Designing a minibinder for thymidylate synthase

A tyrosine sits at the heart of this site on thymidylate synthase from Chloroflexota, offering a binder both an aromatic ring to lean on and a backbone to hydrogen-bond with. All structures here, and all verdicts on whether an edit raises, lowers or preserves binding, are computed rather than measured.

The target sequence: MNALSNNIGAPDITAQSIITATPNQVSSTLGEEAAILDPEQGEYYGLDEVGALIWNTIQQPATVAAICAVVMAEYDVEPAECEADVIALVSELHNAGLVEVK

The starting minibinder, 87 residues long: DDDDFDVPFHFLGGRKDRNREEDDEEYDDRVIEGMQEIQEPLAEKIEELRESGLSRAAYERALRIHERAERKIERLKERRRRRRERD

Predicted complex (target, then binder):
């Protein structure tokens, strides 16, 4: 188990990658949207409705495949499109230091 | 970053929000609301950090962020009011 060793910038993210929000963020729901503060960097982030659903899902470890299942249960989107969108958002979150990828 | 720097607010994943970002009033409203929603759980975290005593640096950083956010919220509200007076 080496969850704390993932400090490199842009890992290859696949359907089997396990995504978890990092500890210490402060977040709140804004209607169906979300706001996140990273108190280490002092930066705020806003997520739309789909992003908020993804963010809520990864408060516990989840594979990209599991995240896509959650999104497709709520939204009418093709599986390949969903996976691409989830990977893109997870990549943005990872670049911002908000998630761990295993 | 010092007390005089603006507080960064980034929208992620946001193809759907491009039109809202072009409307200055709606953009300011989303930032104000998002920062205000964070202020309560941030205040709770600040109190936890104070009582635990585990990291003075984390406590001071969180307090500074809270104060800077209050100032930014005030500036954004003032900017919003000035736009309404011009209209």
């Amino acid at each position: 188990m080496n969850a704390l060793s993932n400090n490199i910038g842009a890992p290859d993210i696949t359907a089997q990658s396990i995504i978890t929000a990092t500890p210490n963020q402060v977040s709140s729901t804004l209607g169906e949207e979300a706001a996140i503060l990273d108190p280490e960097q002092g930066e705020y982030y806003g997520l739309d409705e789909v992003g908020a659903l993804i963010w809520n899902t990864i408060q516990q470890p989840a594979t990209v495949a599991a995240i896509c299942a959650v999104v497709m249960a709520e939204y009418d989107v093709e599986p390949a499109e969903c996976e691409a969108d989830v990977i893109a958002l997870v990549s943005e979150l990872h670049n911002a230091g908000l998630v761990e990828v295993k | 970053d010092d007390d005089d720097f603006d507080v960064p607010f980034h929208f992620l994943g946001g193809r759907k929000d491009r039109n809202r970002e072009e409307d200055d009033e709606e953009y300011d409203d989303r930032v104000i609301e998002g920062m205000q929603e964070i202020q309560e759980p941030l205040a709770e975290k600040i109190e936890e950090l104070r009582e635990s005593g585990l990291s003075r640096a984390a406590y001071e950083r969180a307090l500074r962020i809270h104060e800077r956010a209050e100032r930014k919220i005030e500036r954004l509200k003032e900017r919003r009011r000035r736009r309404r007076e011009r209209d």

That tyrosine is the target's Y44. A short binder strand and its flanking loops pair with the backbone of target Y44 and G46. The binder's second helix crosses a largely hydrophobic patch that includes target V26, L30, A35 and L37, and its third helix reaches target P39 and E40. Each design is made from the best one so far, called the reference, and compared with it.

1. Q: Binder F9, in the strand, lies against target Y44, Y45 and G46. Is F9→Q deleterious to binding? A: Yes, severely so in the prediction, and the starting design remains the reference. No reliable bound structure emerges. A flexible, polar glutamine is probably a poor substitute for a flat ring beside the target's tyrosines.

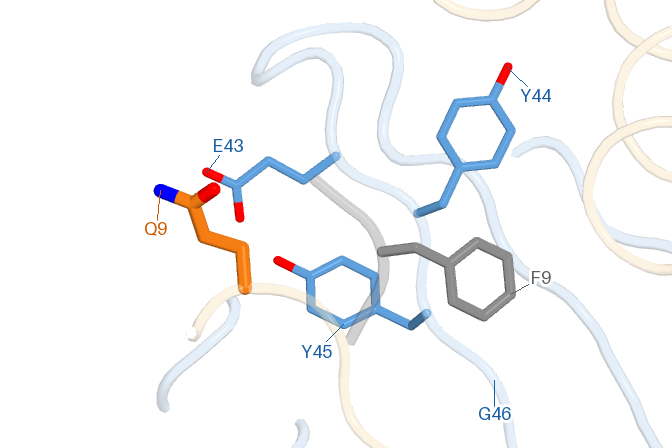
F9→Q overlaid on the reference pose near target Y44, Y45 and G46, with the old side chain gray, the new one orange and target residues blue. Each close-up shows one of several predicted models, with close polar atoms joined by dashes; the text follows the consensus of the predictions, so the two can differ.

2. Q: Binder I38, in the second helix, nestles among target V26, S27, A35, I36, L37 and Y44. Does an I38→M design bind better or worse than the reference? A: Far worse, by prediction, so the edit is dropped. Its placement on the target is uncertain. Methionine is also hydrophobic, which suggests that isoleucine's compact, branched shape matters here.

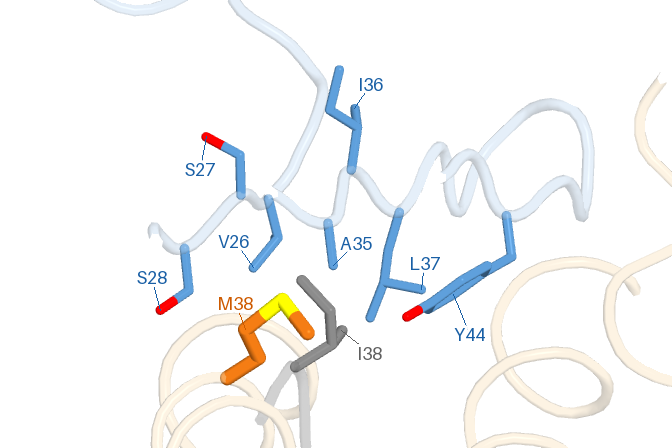
I38→M among target V26, S27, A35, I36, L37 and Y44.

3. Q: Binder V7, in the loop before the strand, rests on target Y44. Is the V7→Y version a better binder? A: No, it is predicted to be much poorer and is set aside. There are no dependable new contacts to inspect, but a rigid, hydroxyl-tipped ring may be too bulky for this spot.

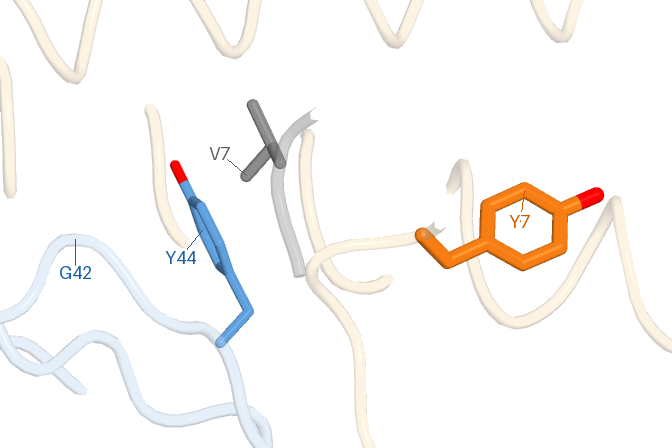
V7→Y overlaid on the reference pose beside target G42 and Y44.

4. Q: Binder E33, in the second helix, contacts target L30, while binder A69, in the third, grazes target Y44. Does a design with E33→S and A69→M lose affinity? A: Yes, predicted affinity falls steeply, and neither edit is kept. The complex is not modelled convincingly. Methionine might crowd the tyrosine, or serine might leave the leucine uncovered, but the two effects cannot be separated.

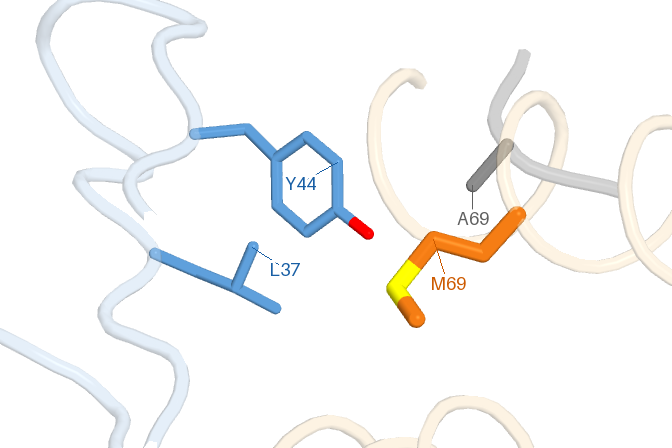
A69→M with target L37 and Y44.

5. Q: Binder F11, in the strand, covers target G46, and binder E33 meets target L30. Suppose F11→L and E33→D are introduced: what happens to binding? A: It is expected to weaken sharply, so the reference stands. No clear binding mode appears. Both side chains shrink and may fall short of their partners, though either edit alone could be responsible.

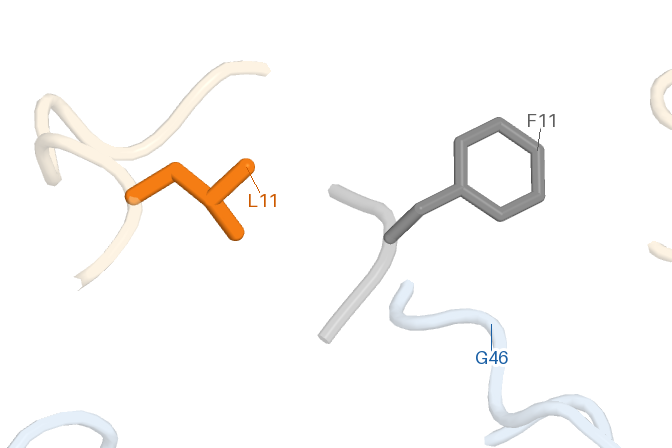
F11→L overlaid on the reference pose next to target G46.

6. Q: Binder L42, in the second helix, presses against target L37. Is L42→I harmful to binding? A: Yes, the predicted harm is large, and leucine stays. Even this swap between isomers leaves the binder without a trustworthy placement. Isoleucine branches closer to the backbone, which may spoil the fit against the target or within the binder itself.

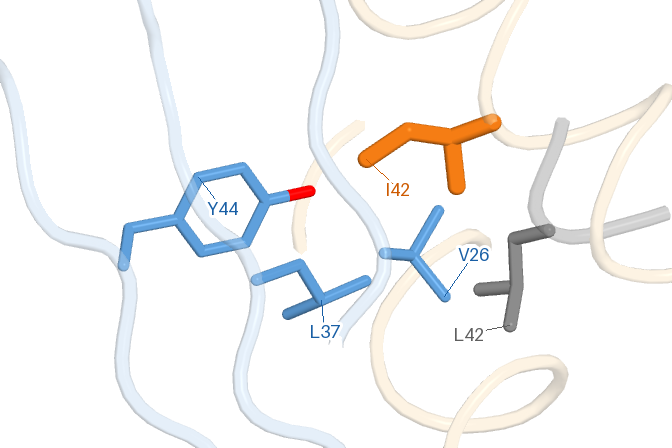
L42→I with target V26, L37 and Y44.

7. Q: Binder R61, in the third helix, lies along target E40 and forms a salt bridge with it. If I order the R61→I design, should I expect better or worse binding? A: Much worse, and the edit goes no further. The bound arrangement is unresolved. Isoleucine has neither arginine's reach nor its positive charge, so it plausibly suits this acidic loop poorly.

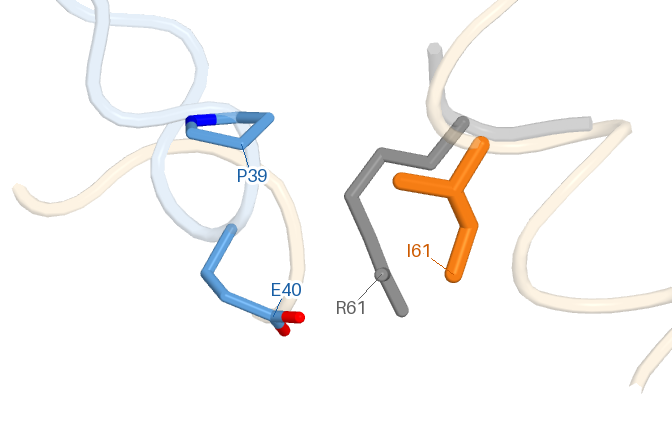
R61→I overlaid on the reference pose near target P39 and E40.

8. Q: Binder A69 only brushes target Y44 from the third helix. Does A69→P make a better binder than the reference? A: No, the computed result is far poorer, and alanine is retained. No credible complex forms in the model. So faint a contact hardly explains the loss; more likely proline, which lacks a backbone amide hydrogen, disrupts the helix at this point.

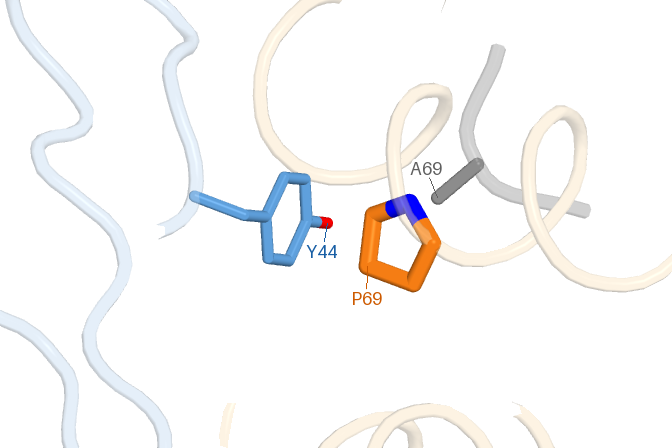
A69→P overlaid on the reference pose beside target Y44.

9. Q: Binder L12, just past the strand, touches target Y45 and L47 and shares a backbone hydrogen bond with target G46. Binder D17, in the first helix, sits near the like-charged target D48. Do L12→M and D17→K cost affinity? A: Yes, a great deal in the prediction, and both are discarded. The new contacts cannot be trusted. The charge reversal looks helpful on paper, so methionine may fit badly, but this design does not isolate it.

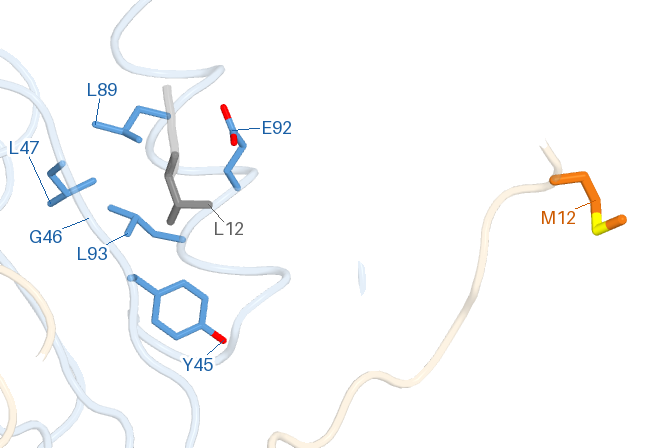
L12→M overlaid on the reference pose among target Y45, L47, L89, E92 and L93.

10. Q: Binder R30, in the second helix, forms a salt bridge with the target's E33. What would R30→K do to binding? A: Probably little: the prediction is about level, and the reference is unchanged. Lysine finds no lasting partner. Meanwhile target Y44 gains a hydrogen bond from binder Q39 and contact with binder A69, but loses contact with binder I65. Either the salt bridge contributes little or these shifts offset its loss.

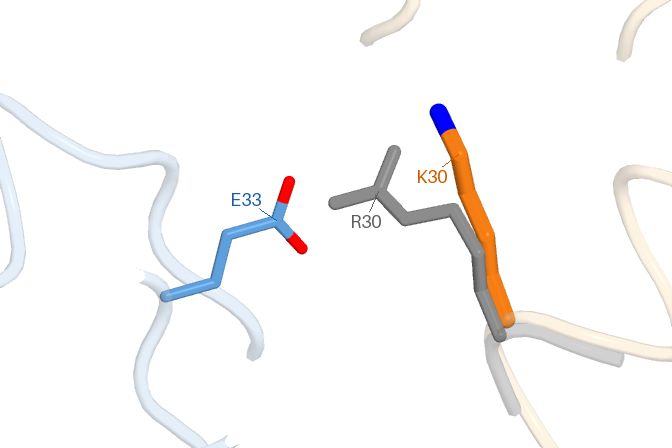
R30→K with the target's E33.

11. Q: Binder V7 and F9 both touch target Y44, and F9 extends over target Y45 and G46. Is combining V7→Y with F9→G deleterious? A: Yes, predicted binding suffers greatly, and the pair is left behind. The model offers no firm placement. Glycine removes the ring and probably loosens the strand, on top of a tyrosine edit that already fares badly alone.

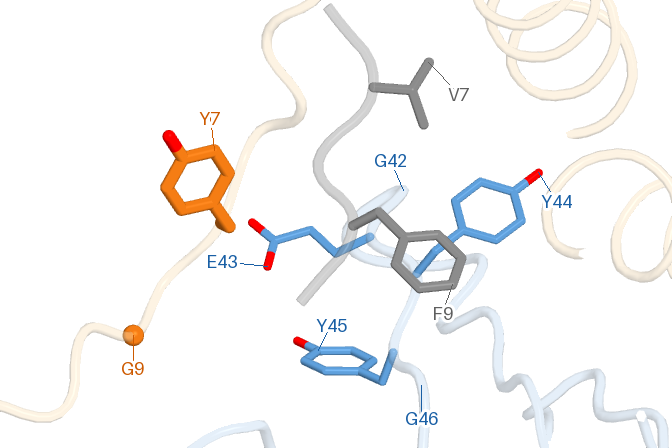
F9→G and V7→Y overlaid on the reference pose along target G42 through G46.

12. Q: Binder R30 and R61 pair with target E33 and E40 respectively, while binder I65, in the third helix, sits against target L37, P39, G42 and Y44. Is binding better or worse with R30→Y, R61→H and I65→Y? A: Far worse, as computed, so none is carried forward. The docking is uncertain. Giving up both positive charges and forcing a ring into isoleucine's place could each contribute.

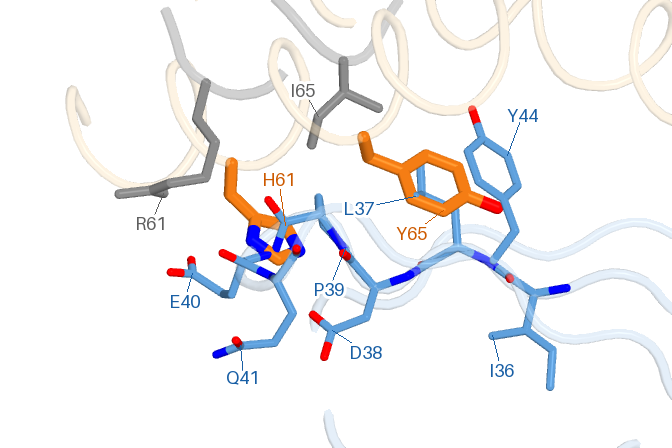
I65→Y and R61→H overlaid on the reference pose near target L37, P39, E40 and Y44.

13. Q: Binder G34, in the second helix, lies just within reach of target L30 and A35. Is the G34→S version the better binder? A: No, it is predicted to be poorer and is not kept. Serine skims only target A35. Binder Q39 and A69 gain contacts with target Y44, while binder R61 stops resting against target E40. A small polar hydroxyl probably offers little to these nonpolar neighbours.

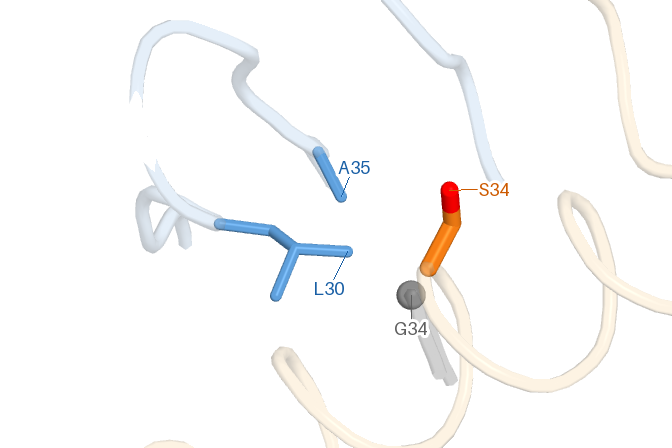
G34→S with target L30 and A35.

14. Q: Binder E33 leans on target L30, and binder I38 fills the patch around target A35, L37 and Y44. Does a design carrying E33→P and I38→K lose affinity? A: Yes, the modelled loss is large, and the reference holds. No dependable complex is found. Burying lysine's charge among hydrophobic residues is a plausible cause, although this design cannot separate that from the proline's effect.

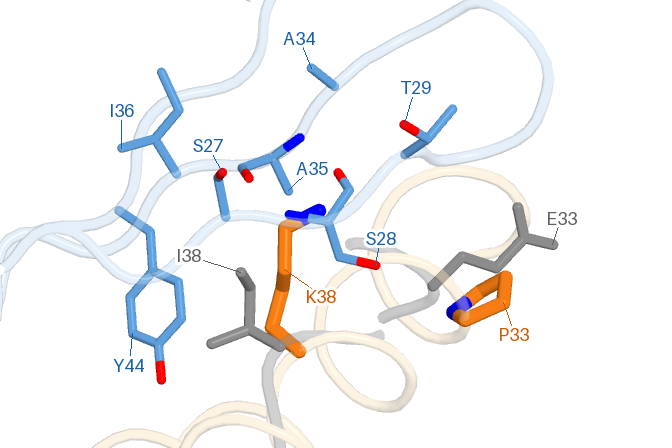
I38→K and E33→P overlaid on the reference pose near target S27, S28, A35, I36 and Y44.

15. Q: Binder L12 contacts target Y45 and L47, binder M35 in the second helix contacts target Y44, and binder R61 pairs with target E40. Suppose L12→M, M35→F and R61→L go in together: what follows? A: Binding is expected to weaken greatly, and all are dropped. With no reliable structure, the cause stays open. Losing R61 is costly in design 7 too, and L12→M also features in design 9.

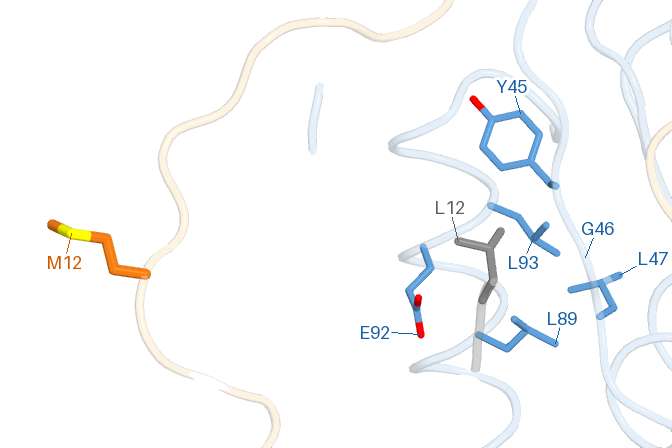
L12→M overlaid on the reference pose beside target Y45, G46, L47 and E92.

16. Q: Binder L12 lies on target Y45 and L47, the backbone of binder G13 in the same loop hydrogen-bonds to target E92, and binder I38 occupies the hydrophobic patch. Are L12→W, G13→V and I38→F deleterious together? A: Yes, strongly so by prediction, and the reference is retained. The binder's position is ill defined. Every edit adds bulk, so crowding is a reasonable guess, and valine may also restrict the loop's shape.

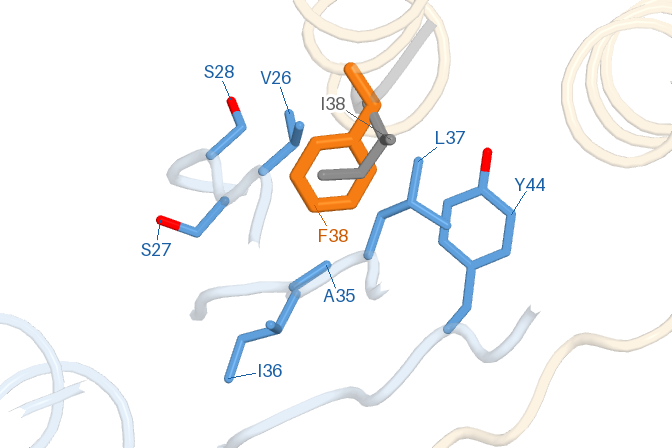
I38→F among target V26, S27, A35, I36, L37 and Y44.

17. Q: Binder E37, in the second helix, hydrogen-bonds to target S28 and touches target L30. Does the E37→A design bind better or worse? A: Better; predicted binding improves, and this becomes the reference. Alanine still touches L30 and bonds to S28 through its backbone. The contacts change little, so the gain may come from removing a charge beside a leucine, or from alanine's preference for helices.

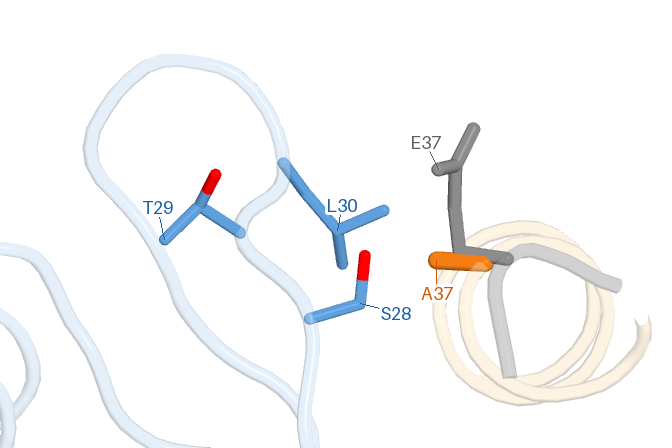
E37→A with target S28, T29 and L30.

18. Q: In this reference, binder E33 only grazes target L30, and binder N19, in the first helix, has no consistent target contact. Do N19→Y and E33→P make a better binder? A: Yes, in the prediction, and both join E37→A in the reference. Proline settles against target L30, while the tyrosine finds no steady partner. Binder L12 gains contact with target L47 and binder K16 forms a salt bridge with target E92, though binder F11 leaves target G46. Proline's nonpolar ring may suit the leucine, but credit cannot be divided. Its acceptance here also points toward I38→K as the trouble in design 14.

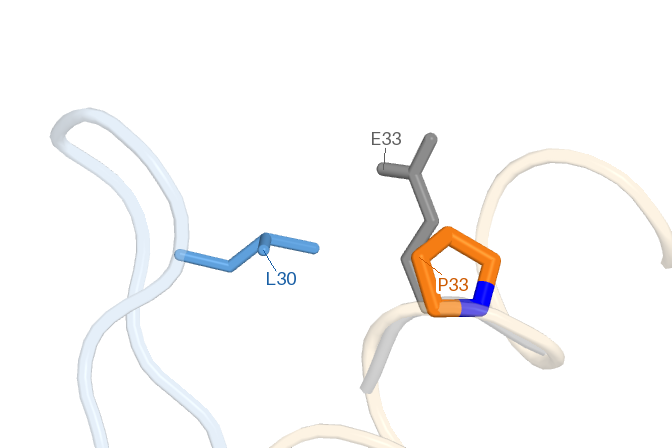
E33→P with target L30.

19. Q: Binder V7 rests on target Y44, binder G34 scarcely reaches target L30 and A35, and binder A62, in the third helix, has no regular target contact. Do V7→L, G34→L and A62→S reduce affinity? A: No, predicted affinity rises, and all three are carried forward. Binder L7 meets target G42 as well as Y44, L34 covers target L30 and A35, and S62 brushes target P39. Binder F11 returns to target G46, while binder Q39 and A69 lose their hold on target Y44. The leucines plausibly add nonpolar contact that tyrosine at 7 and serine at 34 cannot, though none of these edits is tested alone.

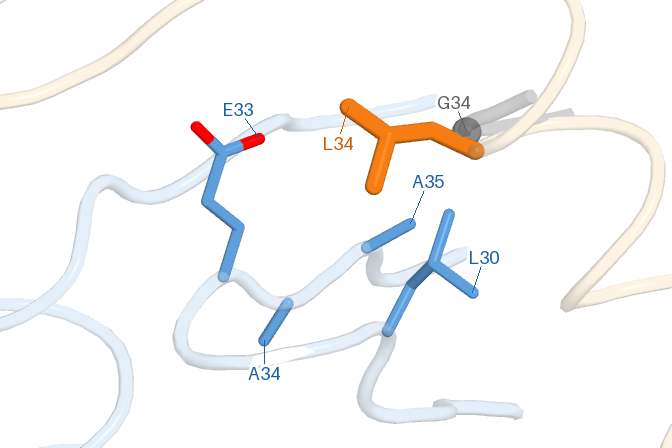
G34→L with target L30, E33, A34 and A35.

Design 19 is the best overall and is predicted to bind far better than the start. It carries V7→L, N19→Y, E33→P, G34→L, E37→A and A62→S.

Its sequence: DDDDFDLPFHFLGGRKDRYREEDDEEYDDRVIPLMQAIQEPLAEKIEELRESGLSRAAYERSLRIHERAERKIERLKERRRRRRERD

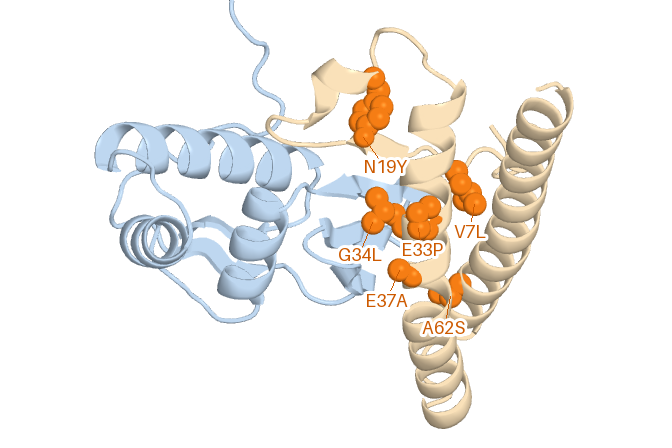
The final complex, with the target pale blue, the binder pale orange and side chains that differ from the start as orange spheres.

What does this target want? The predictions favor a binder whose P8, H10 and L12 make backbone hydrogen bonds to target Y44 and G46, with an aromatic F9 lying along that strand. Beside it they favor an aliphatic side chain over tyrosine at binder position 7. Binder F11, L12 and G13 also seem worth keeping, though they are only ever changed alongside other edits.

On the second helix, the predictions favor precise hydrophobic shapes: isoleucine at 38 and leucine at 42, where even close relatives fare badly. Around target L30 they prefer nonpolar residues, namely binder P33, L34 and A37, of which only the alanine shows a benefit on its own. On the third helix, the best design keeps R61 beside target E40 and I65 against target L37 and P39. Binder position 30 accepts either arginine or lysine.

The predictions argue against polar side chains at binder positions 9 and 34, a hydrophobic replacement for R61, proline at 69, and probably charge or extra bulk at 38. They favor leaving the closely fitted center alone and extending nonpolar contact around its rim.